Side-chain swaps in a minibinder against an acyl-CoA dehydrogenase family protein

The target is an acyl-CoA dehydrogenase family protein from Bacillales, possibly a single domain of it: MAFAHPCDVLSIATAALAYSAHAANHYSPNSIDGTIADLPNVQQKIGEAELLRMRSRHFLYSVARKWDESTSAEREQMQGELGAAKHSVVNDALSIVDLAMRVVGAKSLAADNPLGRYYRDVRAGLHNPPMDDMTIIQLAKSTFERHP

The starting design is a 75-residue minibinder: MSEMKKLLKEALEYLENGKQEEALQKLKKVIGMPITDKEIYELIFKAFKILDNNPFMGDSDTSEVKKLIREVLSQ

Backbone model:
Amino acid sequence: MAFAHPCDVLSIATAALAYSAHAANHYSPNSIDGTIADLPNVQQKIGEAELLRMRSRHFLYSVARKWDESTSAEREQMQGELGAAKHSVVNDALSIVDLAMRVVGAKSLAADNPLGRYYRDVRAGLHNPPMDDMTIIQLAKSTFERHP
Amino acid sequence: MSEMKKLLKEALEYLENGKQEEALQKLKKVIGMPITDKEIYELIFKAFKILDNNPFMGDSDTSEVKKLIREVLSQ
Repeated sequence: MAFAHPCDVLSIATAALAYSAHAANHYSPNSIDGTIADLPNVQQKIGEAELLRMRSRHFLYSVARKWDESTSAEREQMQGELGAAKHSVVNDALSIVDLAMRVVGAKSLAADNPLGRYYRDVRAGLHNPPMDDMTIIQLAKSTFERHP
Repeated sequence: MSEMKKLLKEALEYLENGKQEEALQKLKKVIGMPITDKEIYELIFKAFKILDNNPFMGDSDTSEVKKLIREVLSQ
């Protein structure tokens, strides 16, 4: 399916966010009252990650739904949207996992912590075609063609 | 009963009743928990990924998700 790779990448990012949010709710260092979930800088990271997750999921779903409802001829005209969805989801997922790792801190790199694997798996998505700069170039070219 | 198994039983019941989104929310909570058993973790992650991806695949079949959840619960 044309959407299998971006869907997998977004699921990994969702799991990373869930892991970091749970960790933040359960870590109470001696230097603070409560958990690190109460710290403004942790709230900022979790909130931004959730914003990216929501935005990426809605965009991917919207493109996938349009594809399912399209004829073969209409699908031929969707290459820009497919590229845009892949670009957005993969780059947002990288940001989400990075934010999750910053919340968890150095423990995110431990061999038994899933966040390191999540990061490597999501980052591998940048190497799946279409490549990011080609997507951006094609979007620019199609825009110029619409506004001669 | 562990919190993980409670959430998984709730997810399974939602799936039996055709409530995929509600089941997905339960699996999201489970996948965020610290799960140290690698085999259990892999089963749960696979179940989560399939269900999380279903809206994009045009596939409403949840039989594999239920099978994976039942396998974890049988531990």

The site is almost entirely helical. It takes in a stretch of the target from A4 to H22, a patch around R57, L60 and Y61, and the neighbors R117 and Y118. The binder meets it mainly with helix 3, plus part of helix 2 and the following loop. All structures and outcomes here come from computer prediction, and none has been confirmed by experiment. Each candidate makes one swap in the binder and is compared with the best design so far.

The first candidate, F48V, ranks far lower than the start. The phenylalanine in helix 3 rests against the target's S11 and T14, while the valine version yields no reliable complex. A short, branched side chain probably cannot cover the same surface.

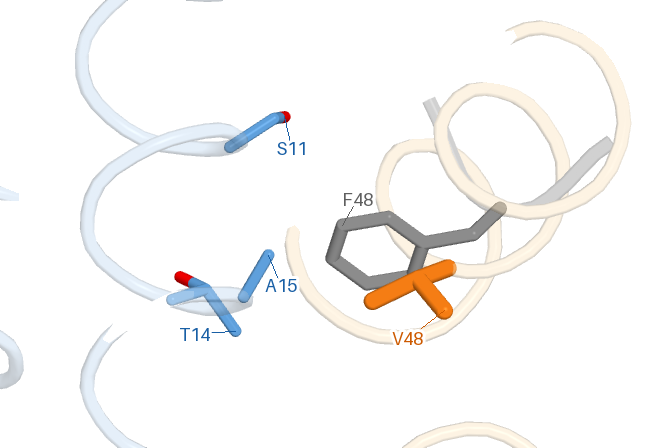
F48V near the target's S11, T14 and A15, with the old side chain in gray, the new one in orange and target residues in blue. Each close-up shows one of several predicted models, with close polar atoms joined by dashes; only those that persist from model to model count as bonds in the text.

M33V is strongly disfavored by the calculation. This loop methionine only grazes the target's H22, yet with valine the binder cannot be placed with confidence. So faint a contact does not explain the result.

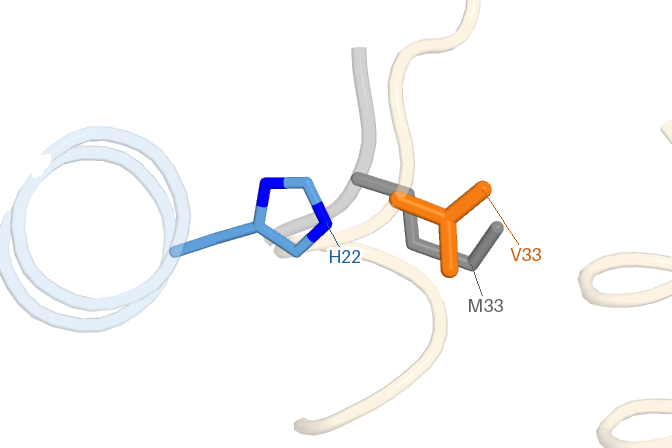
M33V overlaid on the earlier design's pose, beside the target's H22.

F48L is far inferior by the score, and its binding mode is uncertain. Leucine is larger than valine and kinder to a helix, but it also fails to replace the ring over the target's S11 and T14. Together the two swaps suggest that this spot needs a broad, flat side chain.

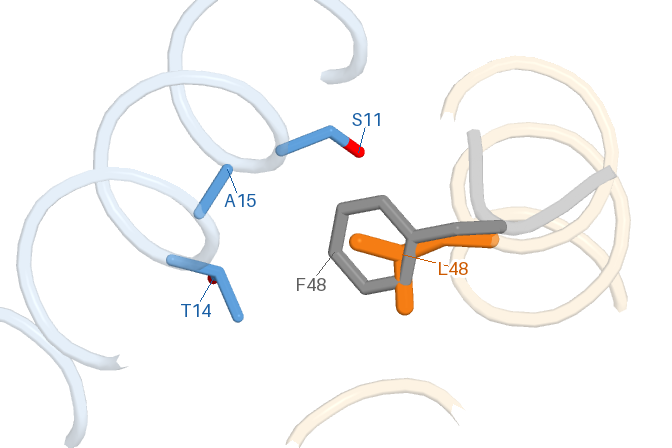
F48L with the target's S11, T14 and A15.

N53Q ranks higher and becomes the best design so far. The asparagine in helix 3 already leans on the target's C7 and hydrogen bonds to D8 and S11. Glutamine keeps all of that and adds a hydrogen bond to the backbone of C7, plausibly because its extra methylene gives the amide more reach. Elsewhere, the binder's K49 now forms a salt bridge with the target's D8, while its F45 loses contact with A15. The following candidates all carry Q53.

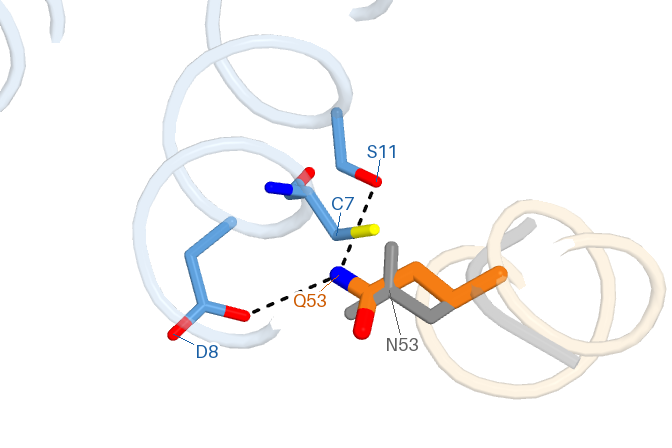
N53Q among the target's C7, D8 and S11.

K49M is inferior by the score. Methionine at this helix 3 position lies against the target's D8, S11 and I12, but gives up the lysine's salt bridge to D8. The wider packing apparently does not repay the lost charge pair.

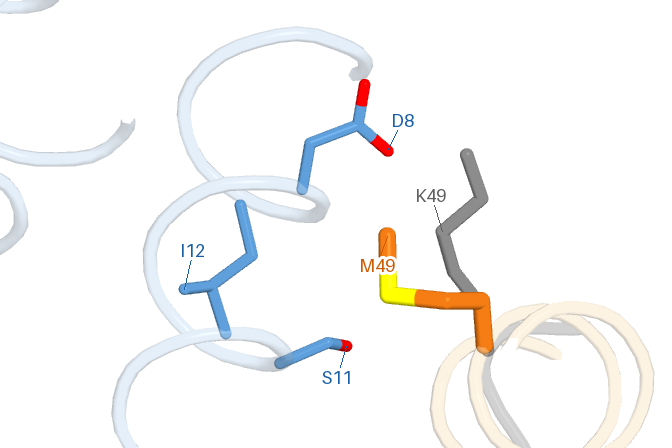
K49M facing the target's D8, S11 and I12.

With G32S, the design ranks much lower. The glycine in helix 2 only brushes the target's A18, Y19 and H22. Serine hydrogen bonds to the backbone of A18 and Y19 and presses on H22, but the binder's K28 loses the target's T14 and its P34 loses H22. Even a small side chain may crowd this close approach and displace its neighbors.

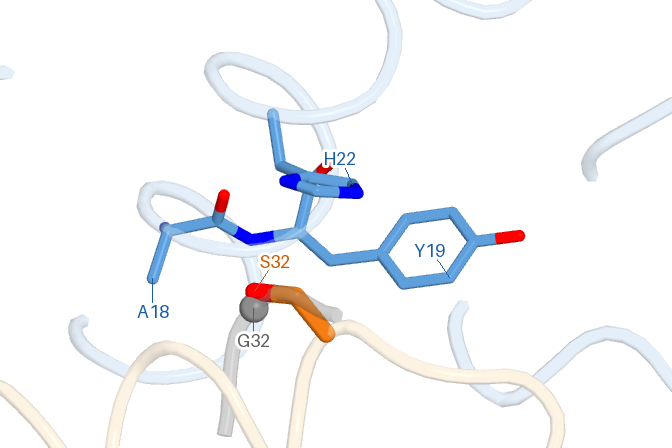
G32S next to the target's A18, Y19 and H22.

The calculation heavily disfavors K49F. The ring sits against the target's D8 and S11 in place of the salt bridge, and the binder's Y41 stops packing against the target's R117. As with methionine, a nonpolar group seems a poor partner for an aspartate.

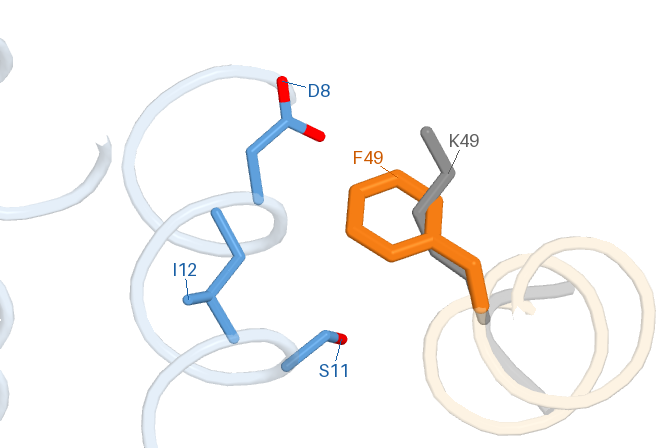
K49F alongside the target's D8, S11 and I12.

K49E ranks far below the best design so far, and no dependable pose emerges. The swap puts a negative charge where lysine pairs with the target's D8, so an attraction likely turns into a repulsion.

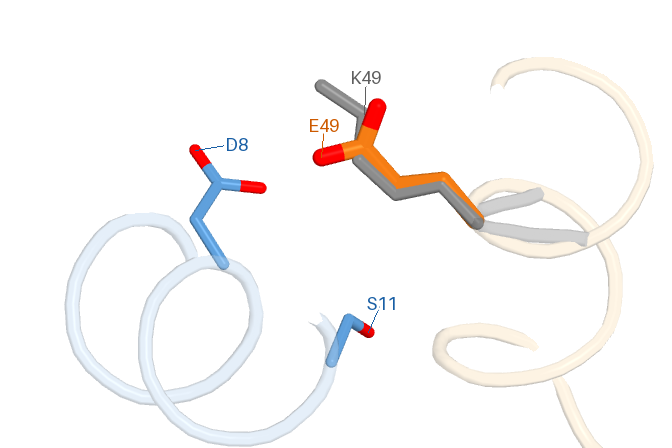
K49E superimposed on the earlier design's pose, with the target's D8 and S11.

D52Y is inferior by a wide margin. The aspartate in helix 3 hydrogen bonds to the target's S11 and holds R57 through both a salt bridge and a hydrogen bond from its own backbone. With tyrosine, the prediction settles on no clear arrangement. The charge is gone, and the ring may also be too bulky here.

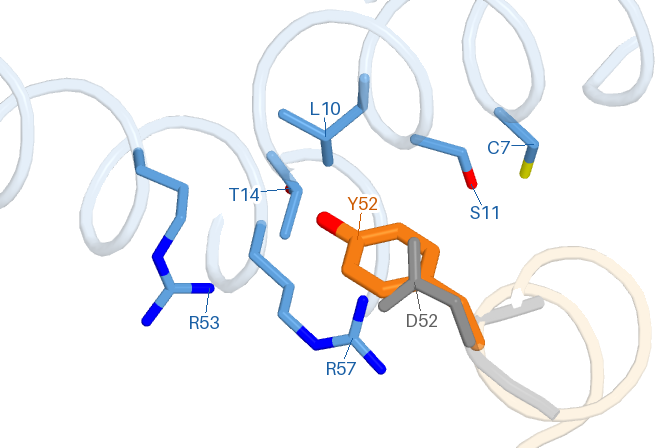
D52Y laid onto the earlier design's pose, near the target's C7, S11, T14 and R57.

F56E scores as far inferior. The phenylalanine in helix 3 nestles among the target's C7, R57, L60 and Y61, whereas glutamate finds no lasting partner. The binder shifts, its K28 leaving the target's T14 and its Y41 losing a hydrogen bond to R117. Despite the nearby arginine, this patch seems to call for a nonpolar ring.

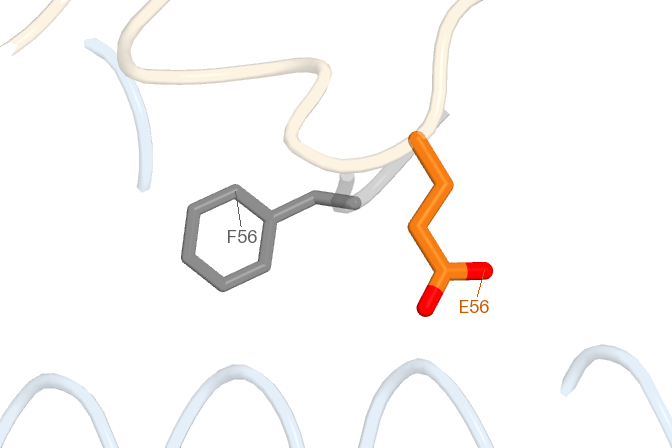
F56E with the old binder laid onto the new pose, where no target residue is close enough to be drawn.

K49S is strongly disfavored and leaves the binder's placement in doubt. Serine is polar, but it is short and uncharged and cannot reproduce the salt bridge to the target's D8. Every replacement tried here removes the positive charge and ranks lower, which points to that charge as the feature that matters.

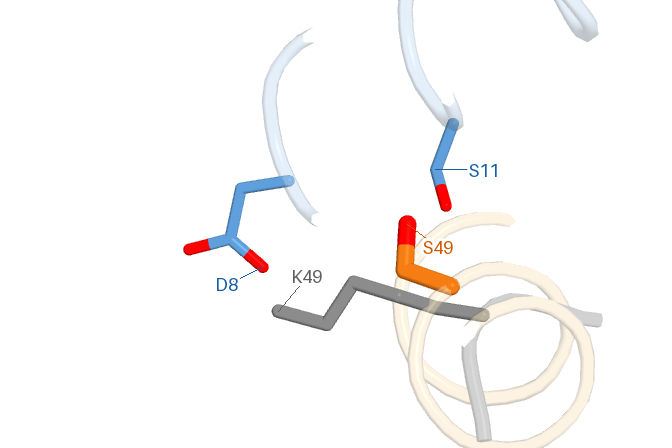
K49S near the target's D8 and S11.

For D52N, the ranking drops sharply. Asparagine has nearly the shape of aspartate and keeps the hydrogen bond to the target's S11, but both the salt bridge and the backbone hydrogen bond to R57 disappear. The binder's F56 picks up the target's L10, which does not compensate. Because size hardly changes, this is good evidence that the negative charge counts.

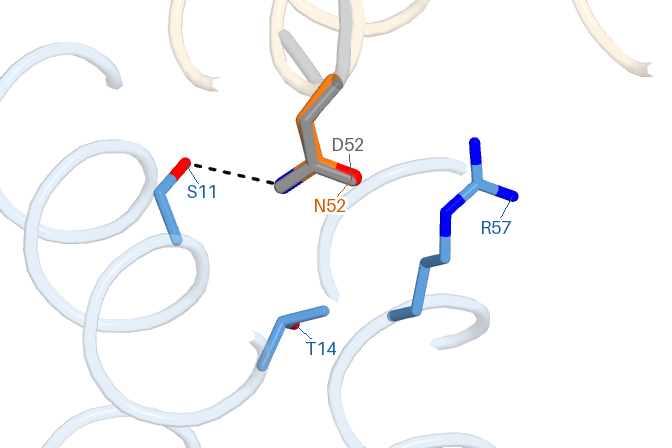
D52N with the target's S11, T14 and R57.

P55Y ranks much lower. The proline in helix 3 rests on the target's Y61, and tyrosine keeps that contact while adding a hydrogen bond to R65. The contacts alone do not account for the drop. Proline's rigid backbone may help position the binder's neighboring F56.

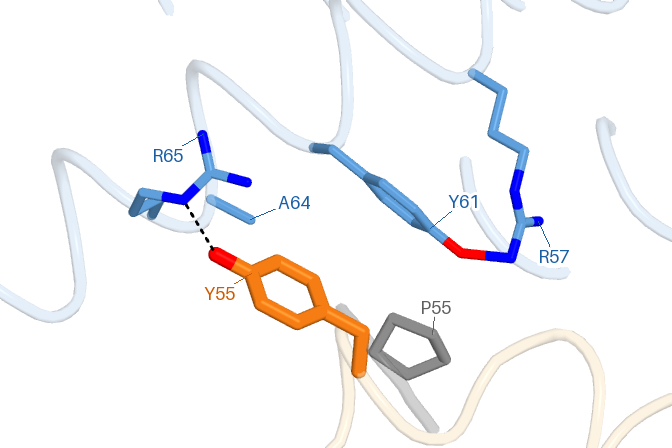
P55Y beside the target's R57, Y61, A64 and R65.

By the score, F56K is far inferior, with no trustworthy pose. Lysine removes the ring from the target's C7, L60 and Y61 and would bring a positive charge close to R57. Since both charges fare badly at this position, the lost hydrophobic packing is the likely common cause.

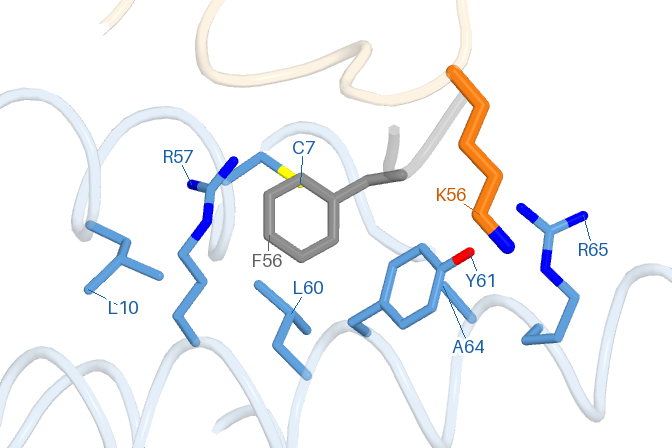
F56K overlaid on the earlier design's pose, among the target's C7, R57, L60 and Y61.

D52A is heavily disfavored. Alanine makes only glancing contact with the target's S11 and none with R57. In the binder, Q53 also loses its hydrogen bond to S11 and F56 comes off R57, although M33 settles against the target's H22. The aspartate thus appears to support the contacts around it as well as its own.

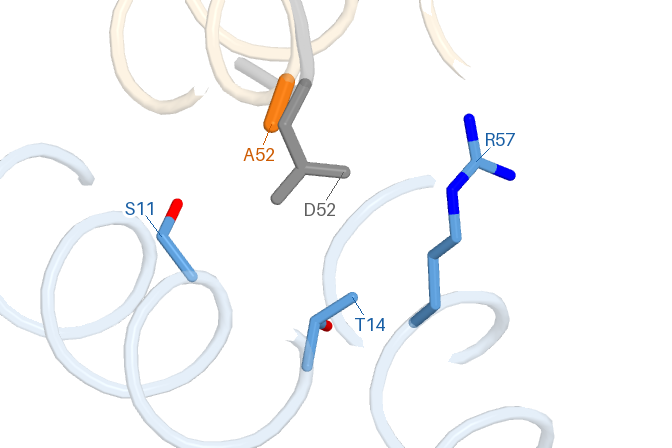
D52A facing the target's S11, T14 and R57.

F45N falls far down the ranking, and the predicted complex is unreliable. The phenylalanine in helix 3 packs against the target's Y118, and a small polar amide is presumably a poor substitute for that contact between rings.

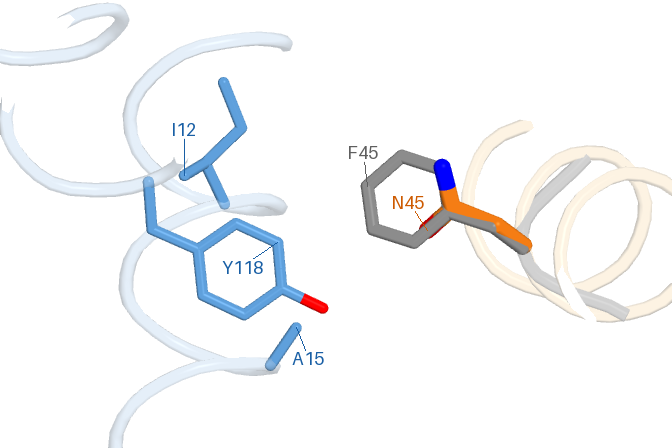
F45N placed on the earlier design's pose, with the target's I12, A15 and Y118.

K28I is favored by the calculation and is kept along with Q53. The lysine in helix 2 lies against the target's T14, but its positive charge sits close to that of the target's R53. Isoleucine preserves the T14 contact without the like charge, and the binder's F56 now also reaches the target's A64. Relief of that repulsion is a plausible reason for the gain, though a better nonpolar fit could contribute.

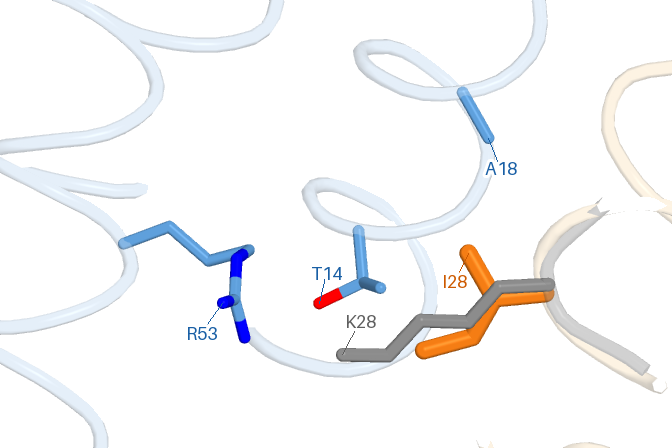
K28I near the target's T14, A18 and R53.

The best design overall is K28I/N53Q, which ranks far higher than the start and has a confidently predicted interface: MSEMKKLLKEALEYLENGKQEEALQKLIKVIGMPITDKEIYELIFKAFKILDQNPFMGDSDTSEVKKLIREVLSQ

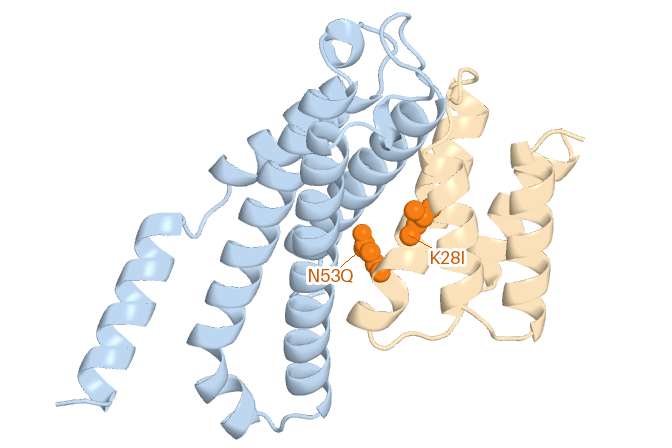
The whole final complex, with the target in pale blue, the binder in pale orange and the side chains that differ from the start as orange spheres.

For this target, the predictions favor a binder whose helix 3 combines aromatic packing with matched charges. They favor phenylalanine at 45 against the target's Y118, at 48 over S11 and T14, and at 56 in the patch formed by C7, R57, L60, Y61 and A64. Among those rings, they favor a positive K49 opposite the target's D8, a negative D52 opposite R57, and a glutamine at 53 long enough to reach the backbone of C7 while bonding to D8 and S11. Toward the edges, they prefer a nonpolar side chain at 28, near the target's R53, and the original G32, M33 and P55.

The changes to avoid, by the same predictions, are shrinking or charging the aromatic positions, neutralizing either salt bridge, and putting a like charge beside one of the target's. An extra contact is no guarantee of a higher rank, since the new hydrogen bonds from serine at 32 and tyrosine at 55 both come with large drops. The favored swaps keep the residue's existing packing and hydrogen bonds while extending its reach or removing an unfavorable charge.